Client: The target is a plasmid stabilization protein from Lentisphaerota, possibly just one domain of it: MKVLFYAEAVQELRDAASYYKSIYTELGLDFQAEIKTQIHKISENPELSPIRDDMTRRISLARFPYFIIYLLEKDIIWIVAVAHHKRFPDYWKNRI

The starting binder is a nanobody: QVQLVESGGGLVQTGGSLRLSCAASGRTFSNYAMGWFRQAPGKEREFVSSINWDGSYTFYANSVKGRFTISRDNAKNTVYLQMNSLKAEDTAVYYCAAAYVPPGGVLLWLDYDYWGQGTQVTVSS

The predicted pose of the binder on its target:
């Protein structure tokens, strides 16, 4: 299945990577590497994570307090949000 | 099918500039996301930059941000990579890539369907 990002999710990815880079460069690189790892896991087995009432699924990063919020539609994996754990719950619902 | 042909590679000194071009043919180019990748000898191919179908969104690898600029000219079915402030670590074969993307989607480093043959960039001291 093809992996596509919502524009808002790309902006969240960029903002988070920039935040960790501002602490020190390698931390920003580590964050981006884990995002790539988790996206790869999603692409290999998109249905491993349980579907929720809003039809989204999520996967947690191991080292960072972020979820990747995604959904499956028409043979596409849509990355809806790169969401910090402490953000208002379900703030991405307007996107779907 | 989309066919991609890169050009503009060559030998350049550190601090110099090059502009790569990628000409696309075979289908309407304006429905495609485009990307640049590179591969140094003995290394895995790595993402450099991407641009959505209308040019409204661009994304860059951290190693090139601020030095490289991706752009596209849909009337000419061509995507460009302007490379400034070149460093020895930029030495690689550069590949153009493309994929069809439905409206509202952004393609980053995964799932490109079409690839060019590559053009060599060599940055010397």
């Amino acid at each position: 299945m093809k992996v596509l990002f919502y524009a808002e999710a790309v902006q969240e990815l960029r903002d988070a990577a920039s935040y960790y880079k501002s602490i020190y460069t390698e931390l920003g690189l580590d964050f981006q590497a884990e995002i790539k790892t988790q996206i790869h896991k999603i692409s290999e087995n998109p249905e491993l994570s349980p579907i929720r009432d809003d039809m989204t699924r999520r996967i947690s990063l191991a080292r960072f307090p972020y979820f990747i919020i995604y959904l499956l539609e028409k043979d596409i994996i849509w990355i809806v949000a790169v969401a910090h754990h402490k953000r208002f719950p379900d703030y991405w619902k307007n996107r779907i | 099918q989309v066919q991609l042909v890169e050009s503009g590679g060559g030998l350049v000194q550190t601090g110099g500039s090059l502009r790569l071009s990628c000409a696309a043919s075979g289908r309407t180019f304006s429905n495609y996301a485009m990307g640049w990748f590179r591969q140094a000898p003995g290394k895995e191919r790595e993402f450099v930059s991407s641009i959505n179908w209308d040019g409204s969104y661009t994304f860059y690898a951290n190693s090139v941000k601020g030095r490289f600029t991706i752009s596209r000219d849909n009337a000419k079915n061509t995507v460009y990579l302007q490379m400034n402030s070149l460093k020895a670590e930029d030495t690689a074969v550069y590949y153009c890539a493309a994929a069809y993307v439905p409206p509202g989607g952004v393609l980053l480093w995964l799932d490109y369907d079409y690839w060019g043959q590559g053009t060599q960039v060599t940055v010397s001291s």

How does it sit on the target?

Consultant: All structures and binding outcomes here are computed by a prediction model rather than measured. Numbering runs sequentially along each chain, not by an antibody scheme.

The binder's CDR3 lies along the target's first strand. Its V101, P102 and L107 pack on target L4, while V106, L108 and W109 gather around target F5. Backbone hydrogen bonds join binder V106 to target F5 and binder Y100 to target K2, which also forms a salt bridge with binder D113. From CDR2, Y57 and F59 rest on the target's helical V10 and R14, and framework N62 hydrogen-bonds to target Q32. This is our initial working design, and each round is compared with the working design of the moment.

Client: What comes of P to L at position 103 with L to Y at position 110, both in CDR3?

Consultant: The variant is predicted to bind far more weakly. Binder P103 only grazes target W78, and L110 grazes target I39. After the edits there is no reliable placement on the target. Losing a rigid proline or adding a bulky ring could disturb the loop, but the pair cannot be separated.

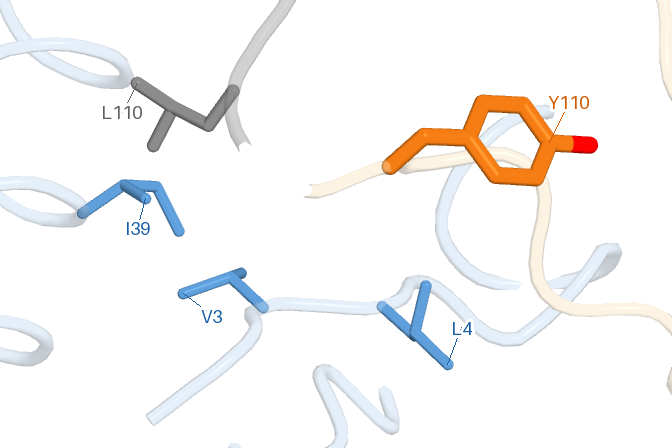
L to Y at position 110, overlaid on the earlier pose near V3, L4 and I39, with the old side chain gray, the new one orange and target residues blue. The close-ups each come from a single predicted structure, whose polar contacts are dashed; the text goes by what most predictions agree on, which may be fewer bonds.

Client: And Y to I at position 57 with L to W at position 107?

Consultant: This is expected to be a much weaker binder. Y57 packs on target V10 and R14 and hydrogen-bonds to R14, while L107 lies against target L4. Isoleucine cannot make that bond, and tryptophan may crowd the strand, though no trustworthy pose emerges to confirm either idea.

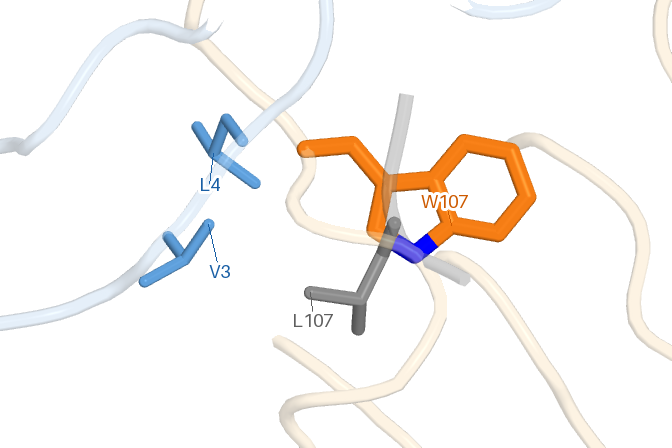
L to W at position 107, overlaid on the earlier pose beside target V3 and L4.

Client: Next is Y to F at position 57 with D to Y at position 113.

Consultant: Predicted binding is far weaker, and the pose becomes uncertain. Phenylalanine keeps the ring at 57 but lacks a hydroxyl to offer target R14. Tyrosine at 113 removes the negative charge that pairs with target K2. Either loss could matter.

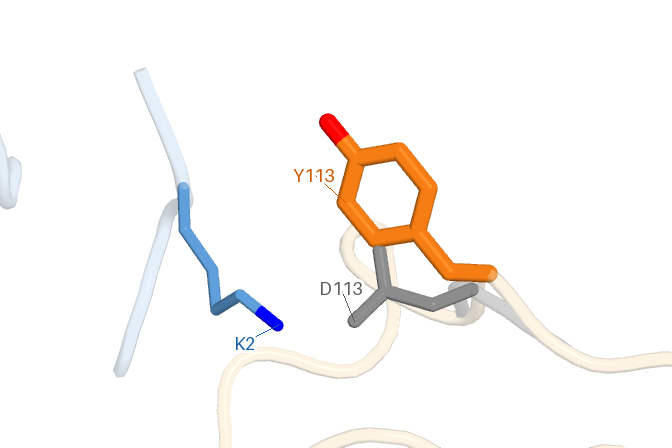
D to Y at position 113, overlaid on the earlier pose by target K2.

Client: What about L to I at position 110 with D to N at position 113?

Consultant: The model expects a much weaker binder, sitting in a different pose. Residue 110 moves from the fringe of target I39 to pack on target V10, and neutral N113 has no lasting contact. The lost salt bridge to K2 is a plausible cause, although isoleucine's branching could also reshape the loop.

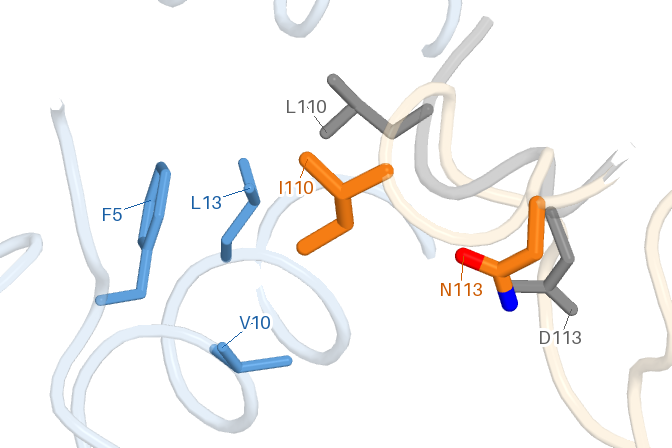
L to I at position 110 and D to N at position 113, with the old binder overlaid on the new pose near target F5, V10 and L13.

Client: How does Y to W at position 57 fare with A to P at position 99?

Consultant: It is predicted to bind much more weakly, with no dependable pose. Tryptophan puts a larger ring where Y57 meets target V10 and R14. A99 just brushes target K2, but proline would constrain the backbone beside binder Y100, which hydrogen-bonds to that lysine. Neither edit can be singled out.

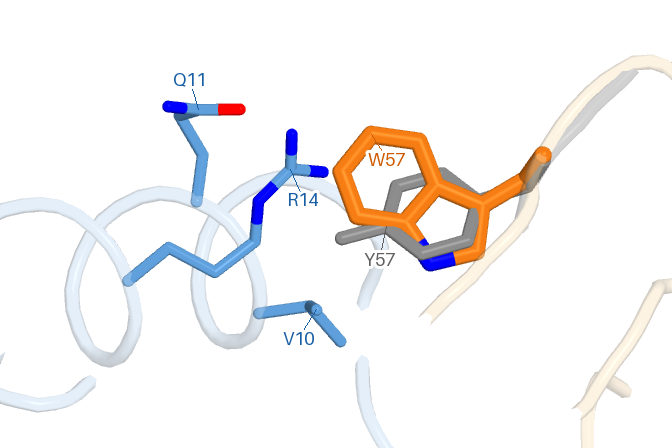
Y to W at position 57, overlaid on the earlier pose near target V10, Q11 and R14.

Client: Now V to I at position 106 with D to G at position 111.

Consultant: This one is expected to be a stronger binder, and it becomes the working design. I106 keeps valine's backbone bond to target F5 and its packing on F5, A7 and V10. G111 gives up aspartate's hydrogen bond to the target V3 backbone and only skims K2. Meanwhile binder Y57 shifts its packing from V10 and R14 to A7. The extra carbon may fill the hydrophobic patch better, or glycine may relax the loop; the credit belongs to the pair.

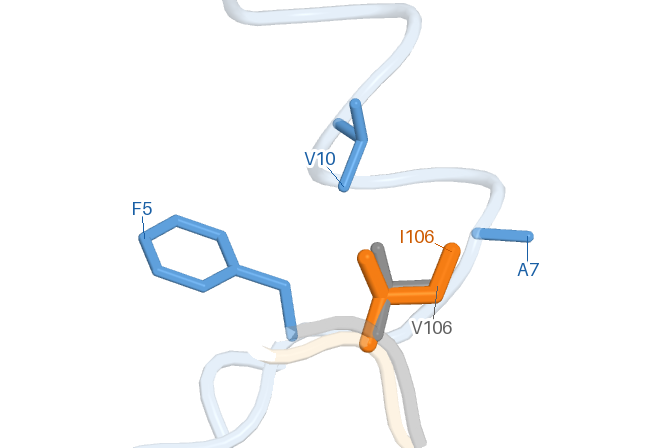
V to I at position 106, with target F5, A7 and V10.

Client: What does L to D at position 107 do alone?

Consultant: Predicted binding becomes far weaker, and the model cannot settle on a pose. L107 covers target L4. Burying a carboxylate against a leucine is costly, so this spot probably needs a nonpolar side chain, even with target K2 nearby.

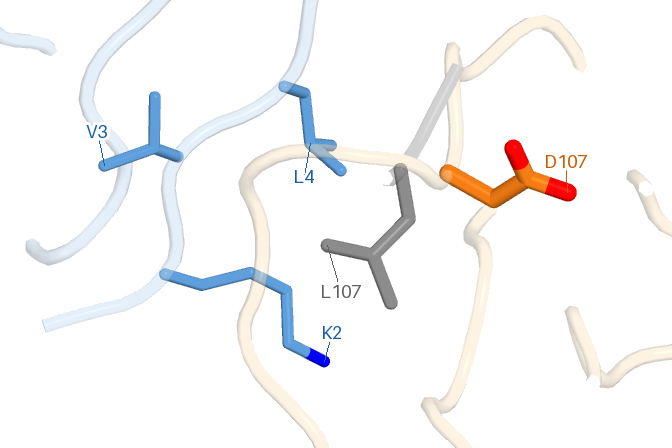
L to D at position 107, overlaid on the earlier pose beside target K2, V3 and L4.

Client: And P to L at position 103 with L to M at position 107?

Consultant: A much weaker binder is expected, without a reliable pose. Methionine is a fairly conservative replacement against target L4. P103 hardly reaches target W78, yet both variants lacking it lose their placement. That suggests it shapes the loop, though it is not edited alone in either.

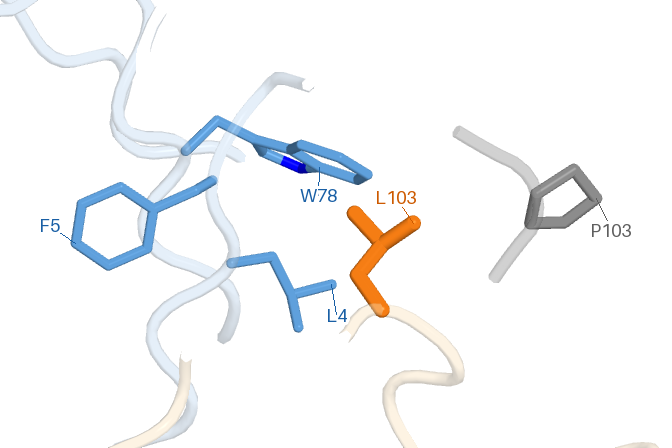
P to L at position 103, overlaid on the earlier pose near target L4, F5 and W78.

Client: What happens with L to S at position 110?

Consultant: The variant is predicted to bind more tightly, so serine is carried forward. L110 makes only glancing contact with target V3, I39 and S43, and S110 makes no persistent contact. With nothing new gained at the interface, my inference is that a small polar residue suits this edge better than a poorly buried hydrophobic one.

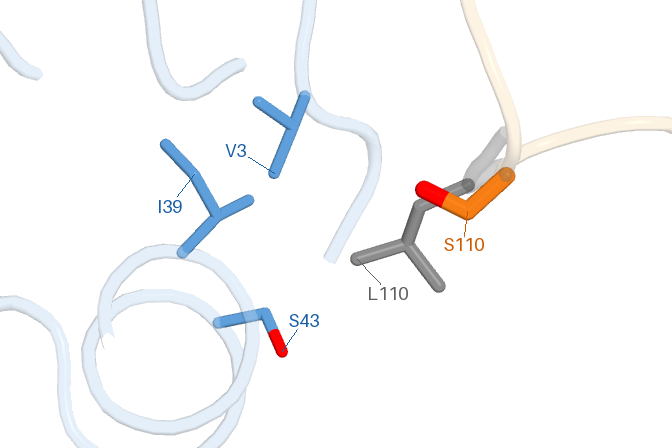
L to S at position 110, with target V3, I39 and S43.

Client: Then V to F at position 101 with L to F at position 108?

Consultant: Together they are predicted to bind far more weakly. V101 sits on target L4 and L108 on target F5, and with both rings added no credible pose remains. The chemistry is still hydrophobic, so excess bulk at one or both positions is the likelier problem.

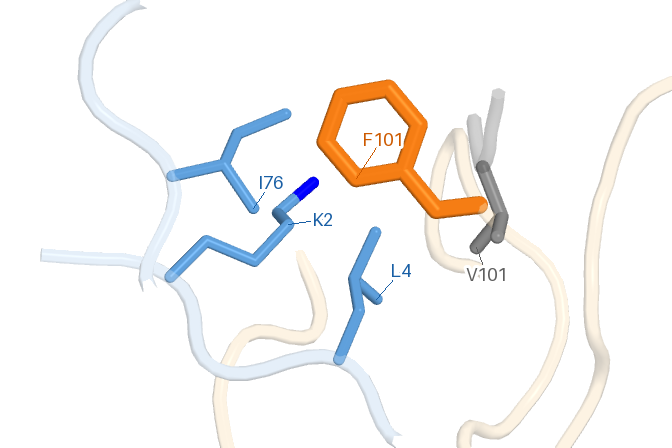
V to F at position 101, overlaid on the earlier pose near target K2, L4 and I76.

Client: What about L to P at position 108?

Consultant: That is expected to be a much weaker binder. Proline still packs on target F5, as leucine does, but binder I106 loses its own packing there. Proline restricts the backbone and lacks an amide hydrogen, so it may distort this stretch of CDR3.

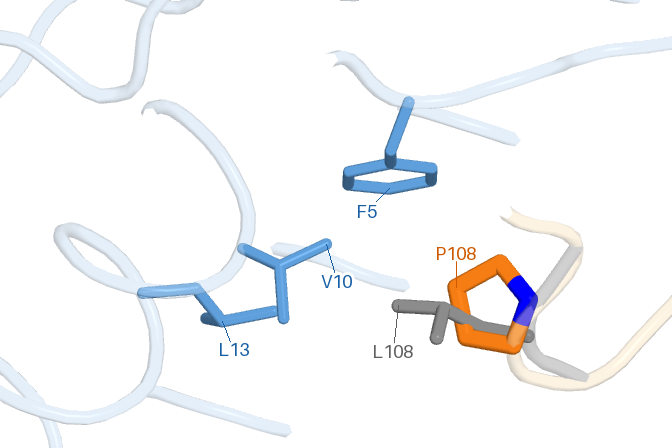
L to P at position 108, with target F5, V10 and L13.

Client: And L to A at position 108?

Consultant: Predicted binding is essentially unchanged, and the working design keeps leucine. Alanine still reaches target F5, and binder Y57 regains packing on target V10. The long side chain seems dispensable, which supports a backbone explanation for the proline result.

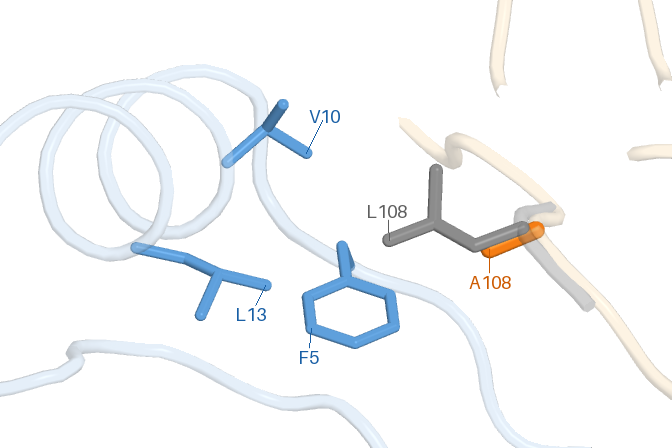
L to A at position 108, with target F5, V10 and L13.

Client: How about F to S at position 29, in CDR1, with Y to F at position 112, in CDR3?

Consultant: The pair is predicted to bind more tightly, and both edits join the working design. Neither binder position holds a steady contact with the target before or after, so the contacts do not explain the gain. An indirect effect on loop shape is possible, from either edit.

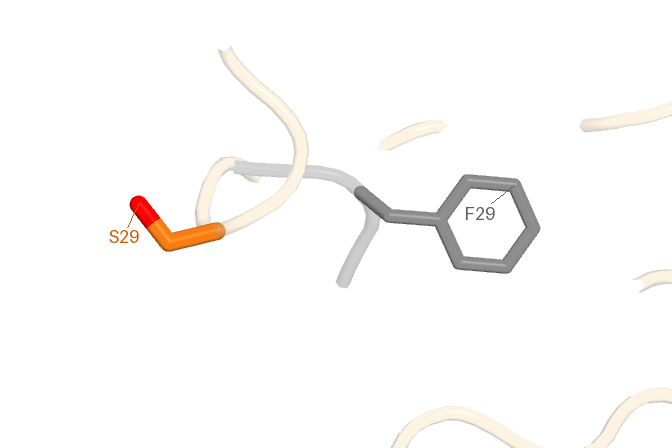
F to S at position 29, with the old binder overlaid on the new pose and no target residue close enough to draw.

Client: What follows from D to E at position 113?

Consultant: The variant is expected to bind about as tightly, so aspartate stays. Glutamate preserves the salt bridge to target K2. The charge appears to matter more than the exact length of the side chain.

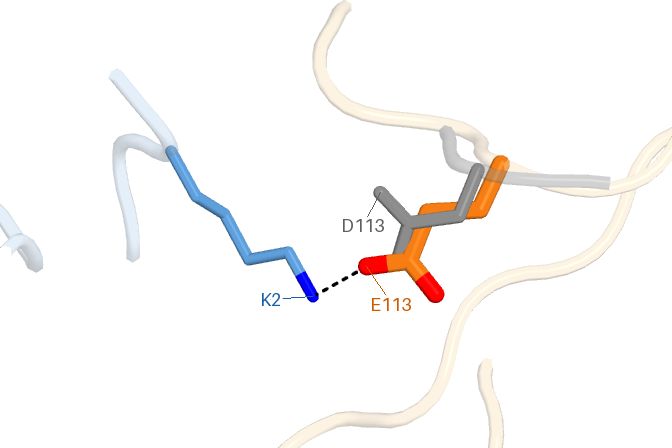
D to E at position 113, with target K2.

Client: And G to Y at position 105 with D to Y at position 113?

Consultant: Far weaker binding is predicted, with no convincing pose. G105 lies lightly against target L4, F5 and W78, where a ring may not fit. Tyrosine at 113 also removes the charge facing K2, so there are two plausible causes.

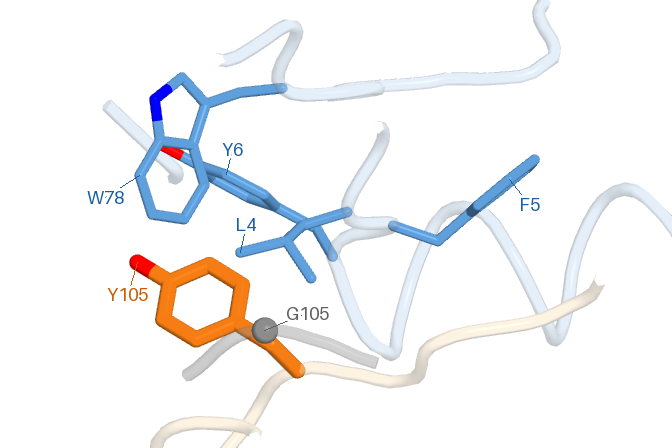
G to Y at position 105, with target L4, F5, Y6 and W78.

Client: What does I to F at position 106 give?

Consultant: It gives what is expected to be a weaker binder. Phenylalanine keeps the backbone bond to target F5, still packs on F5, A7 and V10, and adds Y6. The contacts alone do not explain the decline. Perhaps a flat ring fits less comfortably than branched valine or isoleucine.

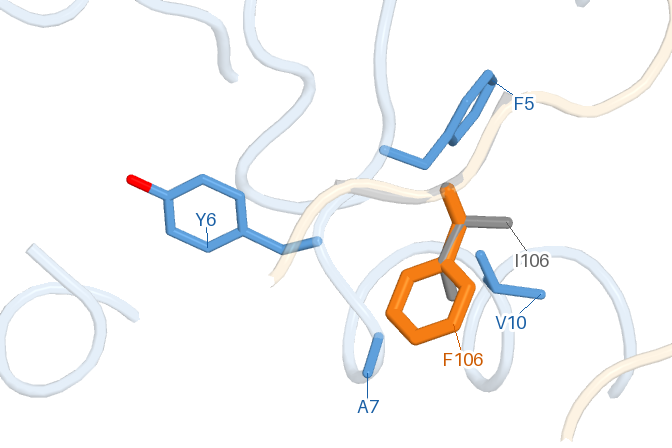
I to F at position 106, with target F5, Y6, A7 and V10.

Client: Now G to Y at position 111 with D to W at position 113.

Consultant: The result is predicted to bind much more weakly and has no settled pose. G111 skims target K2 and D113 pairs with it. Large aromatics here remove both glycine's flexibility and the complementary charge, and their effects cannot be told apart.

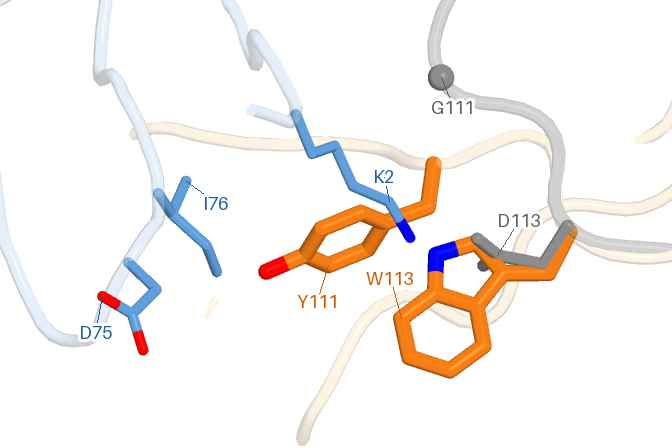
G to Y at position 111 and D to W at position 113, overlaid on the earlier pose near target K2, D75 and I76.

Client: What about Y to D at position 100 with W to L at position 109?

Consultant: Again a much weaker binder is expected, with its placement uncertain. W109 spans target F5, K36 and I39, a surface leucine probably cannot cover. Y100 bonds to target K2 through its backbone, which aspartate could in principle do too, but its ring may support the loop. Either edit could be responsible.

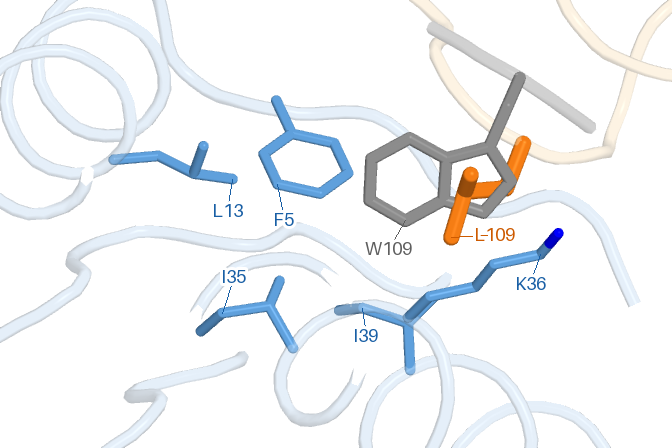
W to L at position 109, with target F5, L13, I35, K36 and I39.

Client: And G to D at position 105?

Consultant: This edit alone is predicted to make binding far weaker, leaving no reliable pose. Glycine lightly touches target L4, F5 and W78, a nonpolar setting for a charge. Since the tyrosine variant also loses its pose, the position may simply lack room or need glycine's backbone freedom.

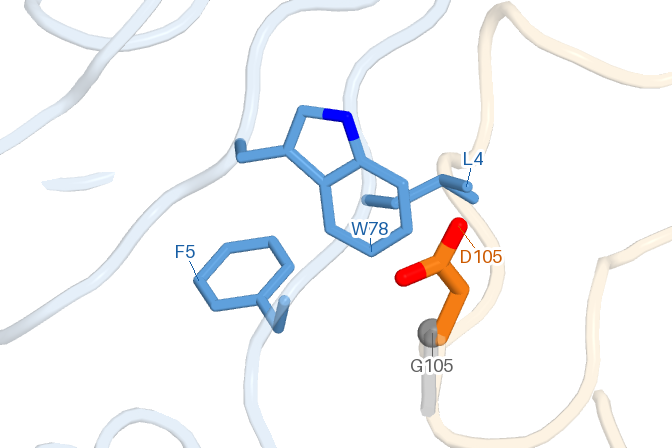
G to D at position 105, overlaid on the earlier pose near target L4, F5 and W78.

Client: Which design comes out best overall?

Consultant: The working design from round 13: QVQLVESGGGLVQTGGSLRLSCAASGRTSSNYAMGWFRQAPGKEREFVSSINWDGSYTFYANSVKGRFTISRDNAKNTVYLQMNSLKAEDTAVYYCAAAYVPPGGILLWSGFDYWGQGTQVTVSS

It carries F to S at position 29, V to I at position 106, L to S at position 110, D to G at position 111 and Y to F at position 112. It is predicted to bind far more tightly than the start, and its interface is modelled with confidence.

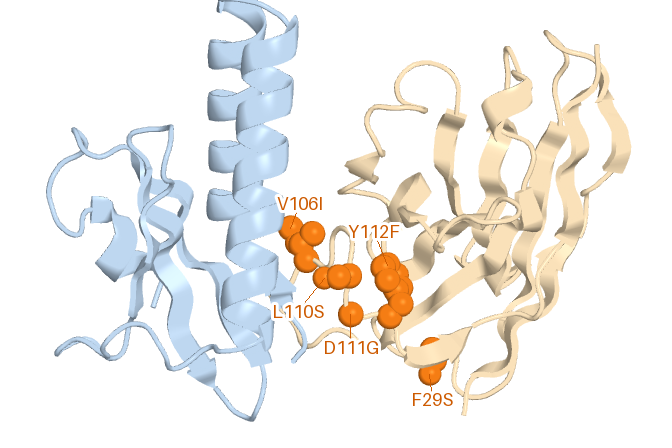
The whole final complex, with the target pale blue, the binder pale orange and side chains that differ from the start as orange spheres.

Client: So what does this target want from a binder?

Consultant: The predictions favor a CDR3 that hugs the first strand, with backbone bonds from binder 100 and 106 to target K2 and F5. Binder V101, P102 and L107 provide nonpolar cover for target L4. A branched aliphatic residue suits 106, against F5, A7 and V10, while leucine or alanine serves at 108. W109 bridges F5 and the helix at K36 and I39, and an acid at 113 pairs with K2, though the need for these two rests on combined edits. Outside CDR3, binder Y57, T58 and N62 meet target A7, R14 and Q32 respectively.

The predictions also favor glycine at 105, a small polar residue at 110 and, more tentatively, proline at 103. They argue against a negative charge at 105 or 107, proline at 108 and bulky rings added along the strand, where extra contact need not mean tighter predicted binding.